# Substitutions in a minibinder against a Flavobacterium NlpE domain protein

The target is an NlpE N-terminal domain-containing protein from Flavobacterium, and the binder is a 64-residue minibinder. All structures and binding outcomes here come from computation, and none has been measured.

Target sequence: MKKIILFLLLSVSLYAQEQVFNVQRYCIDEQPFRQGECNVAGNEYSFVFLDTQKHTVVFFLTATKMKYKIVESGVFAPDRNYTFYILENEKGQVTMRINKQHTKIEFMYPNTHIYLTVGKSTKAVHYE

Starting design: SPELQRLLKETFNRLHDAGDPILMELLRALADSDDPEEDKRIRQEIIQYIASQNPELAEVVAAQ

Here is the predicted structure of the unmutated complex.
Amino acid sequence: MKKIILFLLLSVSLYAQEQVFNVQRYCIDEQPFRQGECNVAGNEYSFVFLDTQKHTVVFFLTATKMKYKIVESGVFAPDRNYTFYILENEKGQVTMRINKQHTKIEFMYPNTHIYLTVGKSTKAVHYE
Amino acid sequence: SPELQRLLKETFNRLHDAGDPILMELLRALADSDDPEEDKRIRQEIIQYIASQNPELAEVVAAQ
Repeated sequence: MKKIILFLLLSVSLYAQEQVFNVQRYCIDEQPFRQGECNVAGNEYSFVFLDTQKHTVVFFLTATKMKYKIVESGVFAPDRNYTFYILENEKGQVTMRINKQHTKIEFMYPNTHIYLTVGKSTKAVHYE
Repeated sequence: SPELQRLLKETFNRLHDAGDPILMELLRALADSDDPEEDKRIRQEIIQYIASQNPELAEVVAAQ
């Protein structure tokens, strides 16, 4: 009985965690292939909700909520310091990447890149 | 207003860094919502909760 309970708890602990990243600064680059300058930048309250159990990302940029499903993830081949997530909604696909230190999150839309500096993630749900 | 935005940011960051369970539940509810009217209500609840956690912010919000 106790050994079975421990084994089930270990199995539950392998499930993904929900994380919330508070955005310290955002930078919107509408010409990502020409210059590295932000067309719009700010620090209004914003956040990224990452739920690998539900396979969702929700990106709140100031007053705009954007919801996505995660359709693929892995090590970002051009820079292995990043994990990539292929995100999808009714408008199409976007690539999100997060660095190993969890200090930067980037959303790469076809003609717009959004670069975020984030604080430490806070776990929204813990399974023990 | 710049003062309102600064106070909101500071209080939100403090609660988030502490893992405040009420804030986290409100953020999860906002993330899960598919209804724009529910979104508006939840955002107002988040602002009201944040204001309740910082007396200086509550004064600025009340003075609007």

The starting design sets three helices against the target's strands and adjoining loops. On helix 1, K9 and H16 hydrogen bond to the backbone of target V23 and V20, respectively, and N13 bonds to target N22. On helix 2, L27, L30 and A31 cover a hydrophobic patch formed by target F47, F49, V58 and F60, while M24 rests on target T122. Binder R28 forms a salt bridge with target E18, as do D34 in the next loop with target K67 and D39 on helix 3 with target K65. Binder R43 lies against target F60.

Each candidate makes one substitution in the reference, the best design so far, which is initially the starting design.

## 1. D39H

If D39H is introduced into the binder, binding is predicted to weaken. D39 on helix 3 forms a salt bridge with target K65, and a mostly neutral histidine would give up that attraction. This is a plausible cause, but the model cannot place H39 reliably, so its contacts are unknown. D39 stays.

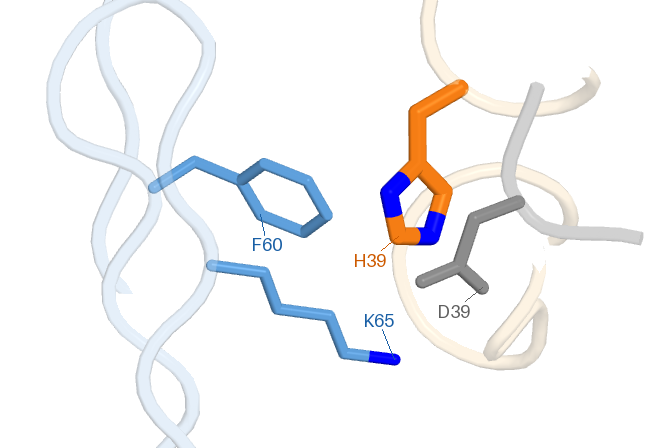
D39H near target F60 and K65, with the old side chain in gray, the new one in orange and target residues in blue. In every panel, a dashed line is a polar contact in that particular model; only those that persist from model to model count as bonds in the text.

## 2. D32N

Versus the reference, D32N is predicted to bind about equally well. D32 on helix 2 only grazes target K54 and K67, and N32 grazes just K67. Such marginal contact may be why removing the charge matters little. The reference is unchanged.

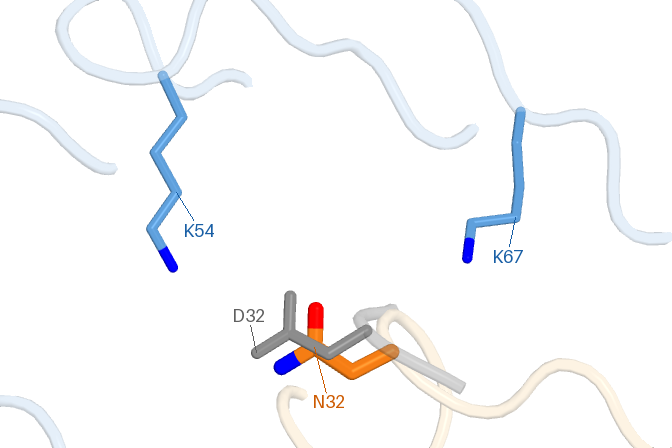
D32N beside target K54 and K67.

## 3. M24L

Our model suggests that M24L has little effect on recognition of the target. M24 on helix 2 rests against target T122, and leucine keeps that contact while also reaching target V20. Either hydrophobic side chain seems adequate, and M24 is retained.

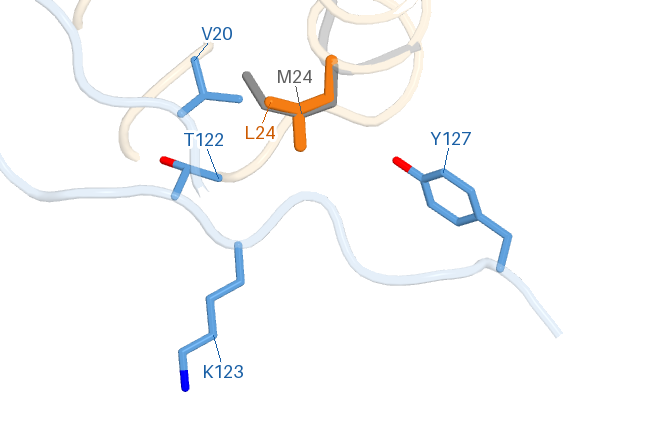
M24L with target V20, T122, K123 and Y127.

## 4. R43G

With R43G in the binder, predicted binding stays about the same. R43 on helix 3 lies against target F60, whereas glycine has no side chain and makes no consistent contact. Elsewhere, binder L27 picks up target F49. Either arginine contributes little or the new packing offsets its loss. The substitution is not kept.

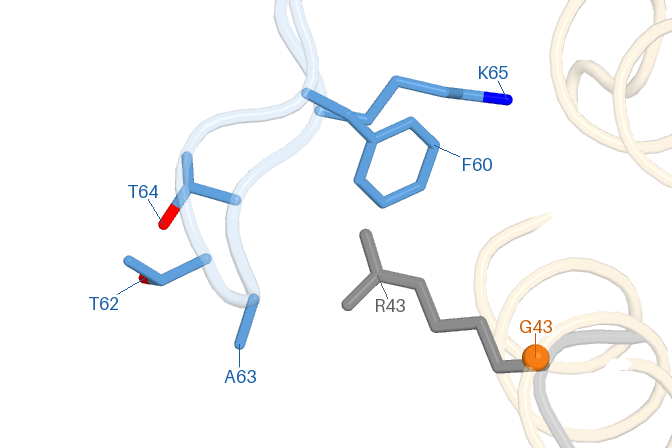
R43G with target F60, T62, A63, T64 and K65.

## 5. L27I

Versus the reference, L27I is predicted to bind better. L27 on helix 2 sits against target F47, and isoleucine touches both F47 and target V20. Moving the branch closer to the backbone keeps the size and hydrophobicity but may fit this surface more closely.

Other binder contacts shift too. H16 gains hydrogen bonds to target N22 and the backbone of target K120, L30 packs against target K65, and the S33 backbone loses its bond to target K67. L27I enters the reference.

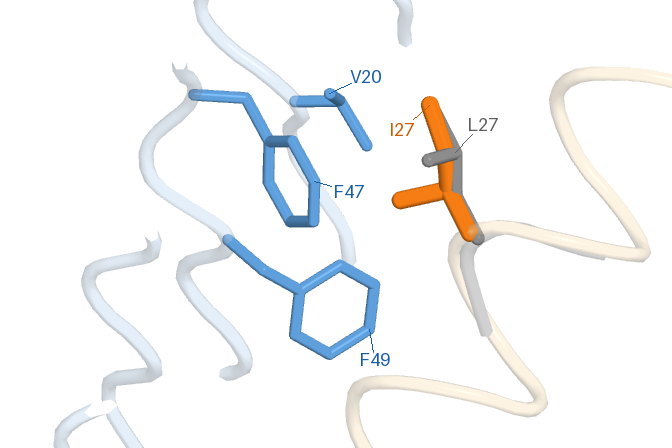
L27I among target V20, F47 and F49.

## 6. P21E

Our model suggests that P21E leaves recognition essentially unchanged. P21 on helix 2 has no lasting contact with the target, while glutamate reaches target H126. Binder L8 gains packing with target Y45, and binder H16 trades target F21 for S121 and loses its bond to the target K120 backbone. These shifts bring no clear net benefit, and P21 stays.

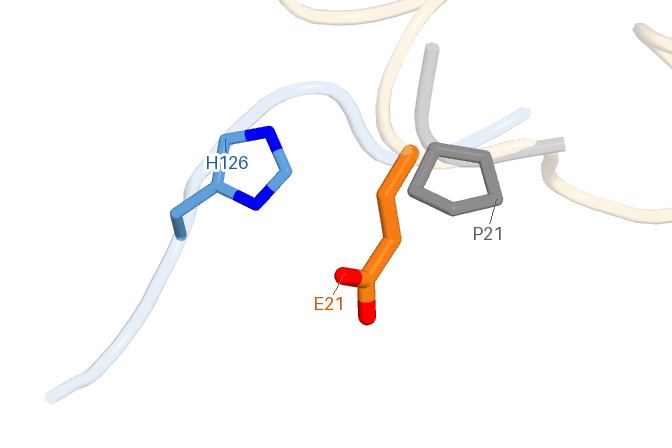
P21E beside target H126.

## 7. D32N

If D32N is introduced now that I27 is present, binding is expected to stay about the same. The backbone of binder D32 hydrogen bonds to target K67, which N32 only brushes. Binder R28 gains a bond to the backbone of target V125, while binder H16 loses its bond to that of target K120. The changes may balance, and the reference stands.

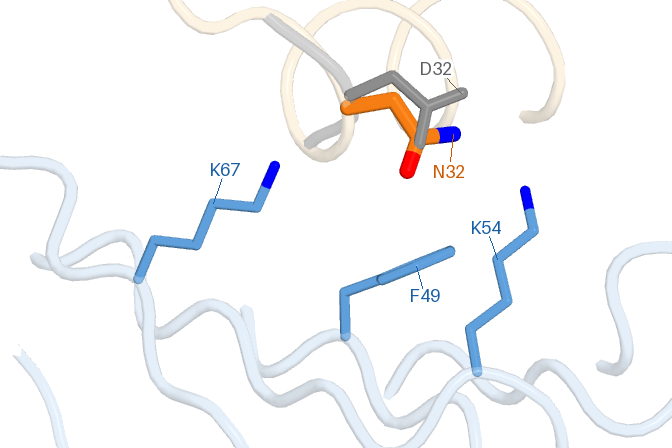
D32N with target F49, K54 and K67.

## 8. N13S

Compared with the reference, N13S binds better in the model. Both asparagine and serine hydrogen bond from helix 1 to target N22. A turn away, binder H16 gains packing with target S121 but loses it with target F21, along with its bonds to target N22 and the K120 backbone. These contacts do not readily explain the improvement. N13S is carried forward with L27I.

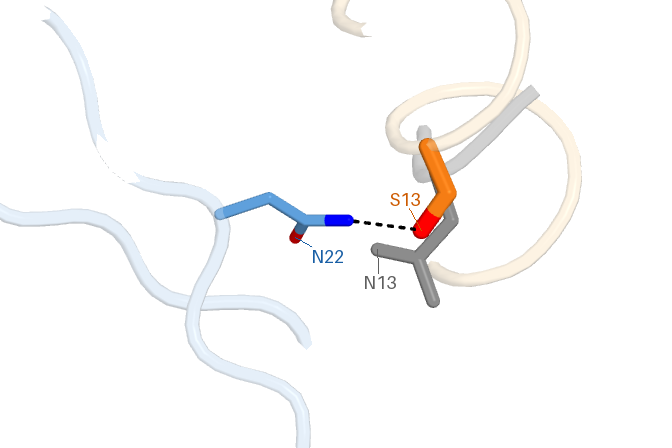
N13S beside target N22.

## 9. F12L

Our model suggests that F12L severely hinders recognition of the target. In the reference, F12 on helix 1 packs against target N22, Y45 and F47. Leucine still touches the aromatic residues but no longer reaches N22, and a regained bond from binder H16 to the target K120 backbone does not compensate. The broad, flat ring probably fills this site in a way leucine cannot. F12 stays.

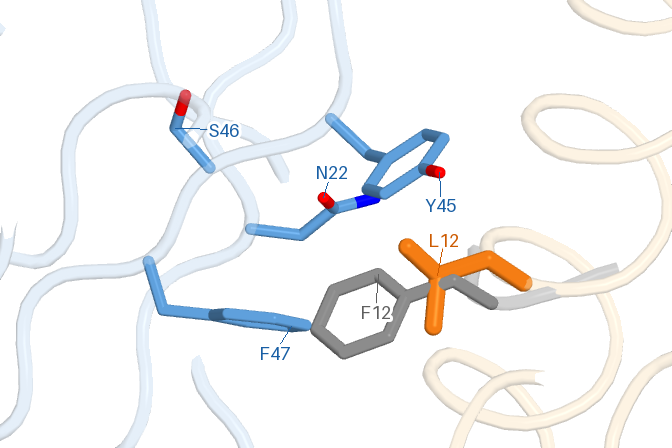
F12L with target N22, Y45, S46 and F47.

## 10. D39N

If D39N is introduced, binding is predicted to weaken. Binder D39 both packs against target K65 and forms a salt bridge with it, while N39 offers only a hydrogen bond. Since asparagine is close to aspartate in size, the result points to the negative charge, in agreement with D39H. The reference keeps D39.

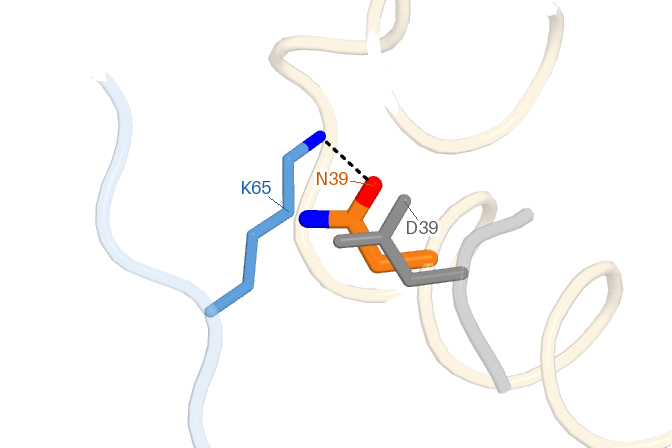
D39N beside target K65.

## 11. L30F

Versus the reference, L30F is predicted to bind better. On helix 2, both residues lie against target F47, F60 and K65, and both bond to K65 through their backbone. The partners are the same, but the larger ring may cover the target's phenylalanines more fully. Binder R43 also gains a hydrogen bond to the backbone of target A63. L30F joins the reference.

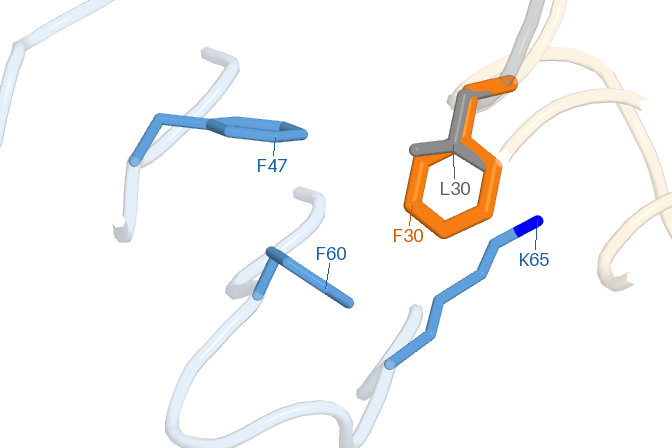
L30F among target F47, F60 and K65.

## 12. S13D

Our model suggests that S13D makes little difference to recognition. Aspartate preserves serine's hydrogen bond to target N22. Binder H16 gains a bond to that same residue, while binder K9 loses one to the backbone of target Q24. The position appears to tolerate a negative charge without profiting from it, and S13 stays.

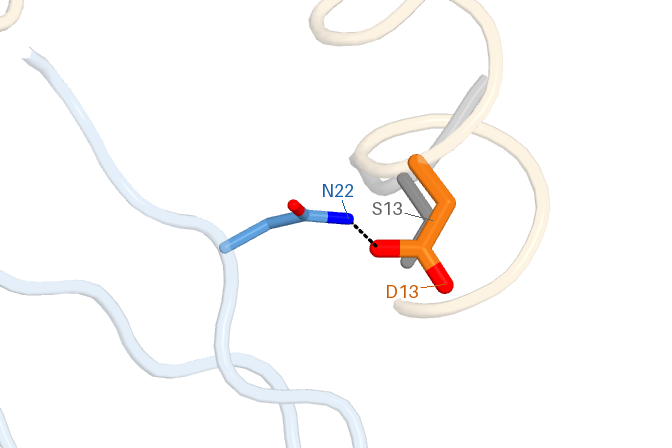
S13D beside target N22.

## 13. F30V

With F30V in the binder, binding is expected to weaken. Valine keeps the backbone hydrogen bond to target K65 but loses the ring's packing against target F47, F60 and K65. It is probably too short to reach across the patch, which fits the earlier advantage of phenylalanine over leucine. F30 is retained.

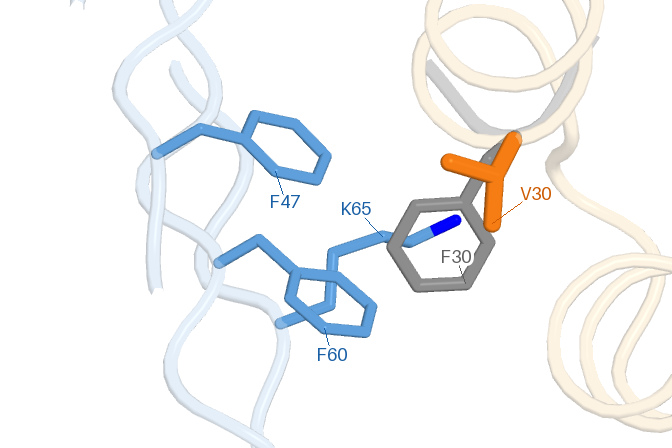
F30V with target F47, F60 and K65.

## 14. F12M

Versus the reference, F12M is predicted to bind far worse. Where binder F12 spans target N22, Y45 and F47, methionine meets only Y45. The binder also loses K9 packing with target Y45, D39 packing with target K65 and a salt bridge from D32 to target K54, although its H16 gains contacts with target F21 and K120. Together with F12L, this suggests that hydrophobicity is insufficient here without the ring's shape and bulk. F12 stays.

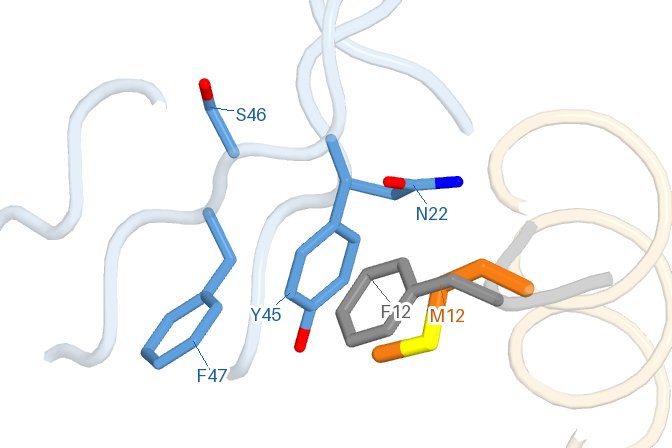
F12M with target N22, Y45, S46 and F47.

## 15. H16Q

Our model suggests that H16Q hinders recognition of the target. H16 on helix 1 hydrogen bonds to the backbone of target V20 and packs against target V20 and N22. Glutamine keeps the bond but gives up that packing, instead touching and bonding to target T122.

New contacts from binder Q5 and I50 to target Y45, and from binder I27 to target F49, do not make up the difference. The lost packing is a possible cause, and H16 is kept.

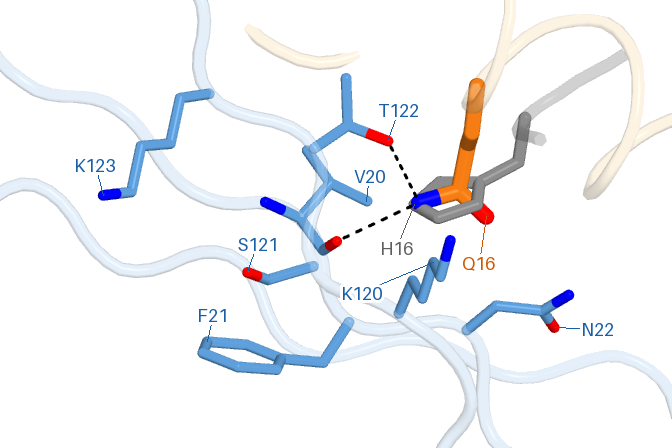
H16Q with nearby target residues including V20, N22 and T122.

## 16. R43H

If R43H is introduced, binding is predicted to improve. R43 on helix 3 touches target F60 and bonds to the backbone of target A63. Histidine gives up that bond, keeps F60, and both packs against and hydrogen bonds to target Y45. Binder I47 also settles against Y45.

Since glycine was neutral here in an earlier reference, the gain more likely comes from engaging the tyrosine than from removing arginine. R43H enters the reference.

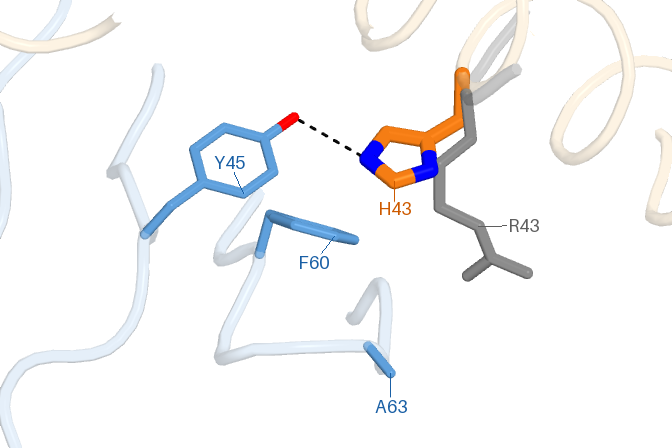
R43H with target Y45, F60 and A63.

## 17. H16L

Versus the reference, H16L is predicted to bind about equally well. Leucine loses histidine's side-chain hydrogen bonds to target T122 and the V20 backbone, as well as contact with target S121. It keeps the packing against target V20, N22 and T122, and its backbone still bonds to T122. Binder I27 gains contact with target F49, while binder K9 loses its bond to the target V23 backbone.

Set beside H16Q, this suggests that packing against V20 and N22 matters more than side-chain hydrogen bonds, though the two candidates have different references. H16 stays.

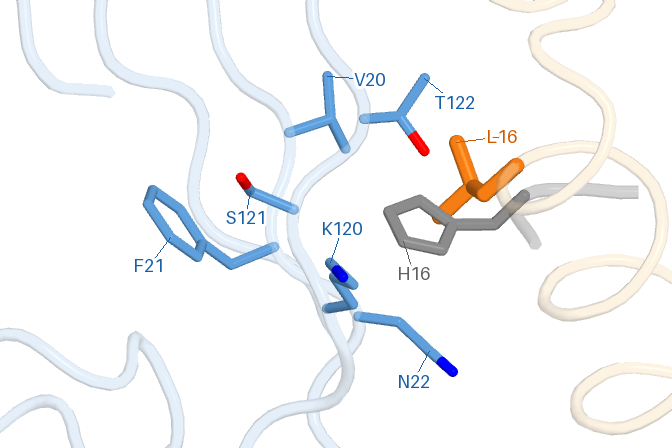
H16L with nearby target residues including V20, N22, S121 and T122.

## 18. D32N

Our model suggests that D32N again leaves recognition about the same. Binder D32 now forms a salt bridge with target K54, which asparagine loses while keeping the backbone bond to target K67. This charge pair therefore seems dispensable, unlike the one at binder position 39. The reference is unchanged.

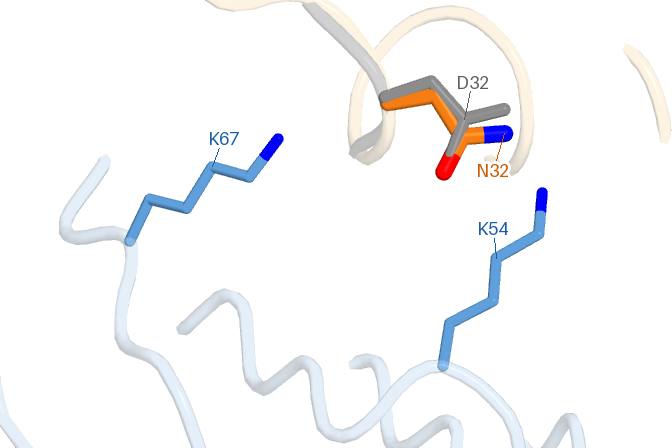
D32N beside target K54 and K67.

## The final design

The best design carries N13S, L27I, L30F and R43H. It is predicted to bind far better than the starting design, and its interface is modelled with confidence.

Final sequence: SPELQRLLKETFSRLHDAGDPILMELIRAFADSDDPEEDKRIHQEIIQYIASQNPELAEVVAAQ

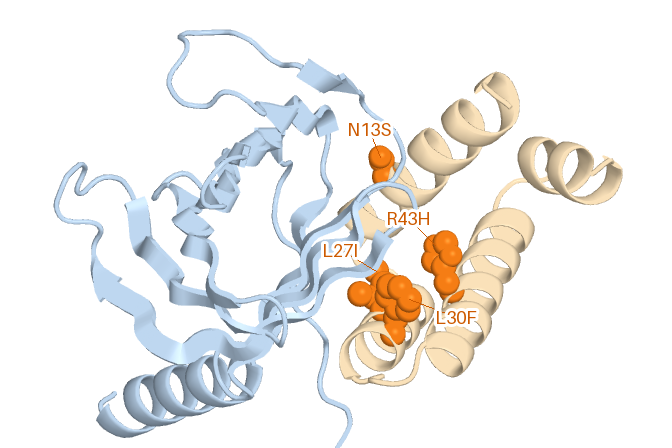
The final complex, with the target in pale blue, the binder in pale orange and the side chains that differ from the start as orange spheres.

## What this target wants from a binder

The predictions favor rings against the aromatic surface formed by target Y45, F47 and F60. Binder F12 is the most sensitive position tested, with large penalties for leucine and methionine. At binder position 30, phenylalanine ranks above both leucine and valine. Histidine is preferred at 43, where it reaches target Y45 and F60, and isoleucine at 27, where it spans target V20 and F47.

Near target N22, the predictions favor serine over asparagine at binder position 13, with aspartate about equal to serine. Binder position 16 accepts histidine or leucine, both of which pack against target V20 and N22. Binder K9's bonds to the target backbone and D34's salt bridge with target K67 also feature in the final interface, though no candidate tests those positions.

Charge appears to matter at binder position 39, where aspartate pairs with target K65, while positions 21, 24 and 32 tolerate the substitutions tried. The changes to avoid, by these predictions, are an aliphatic replacement at 12, glutamine at 16, a small side chain at 30 and loss of the negative charge at 39.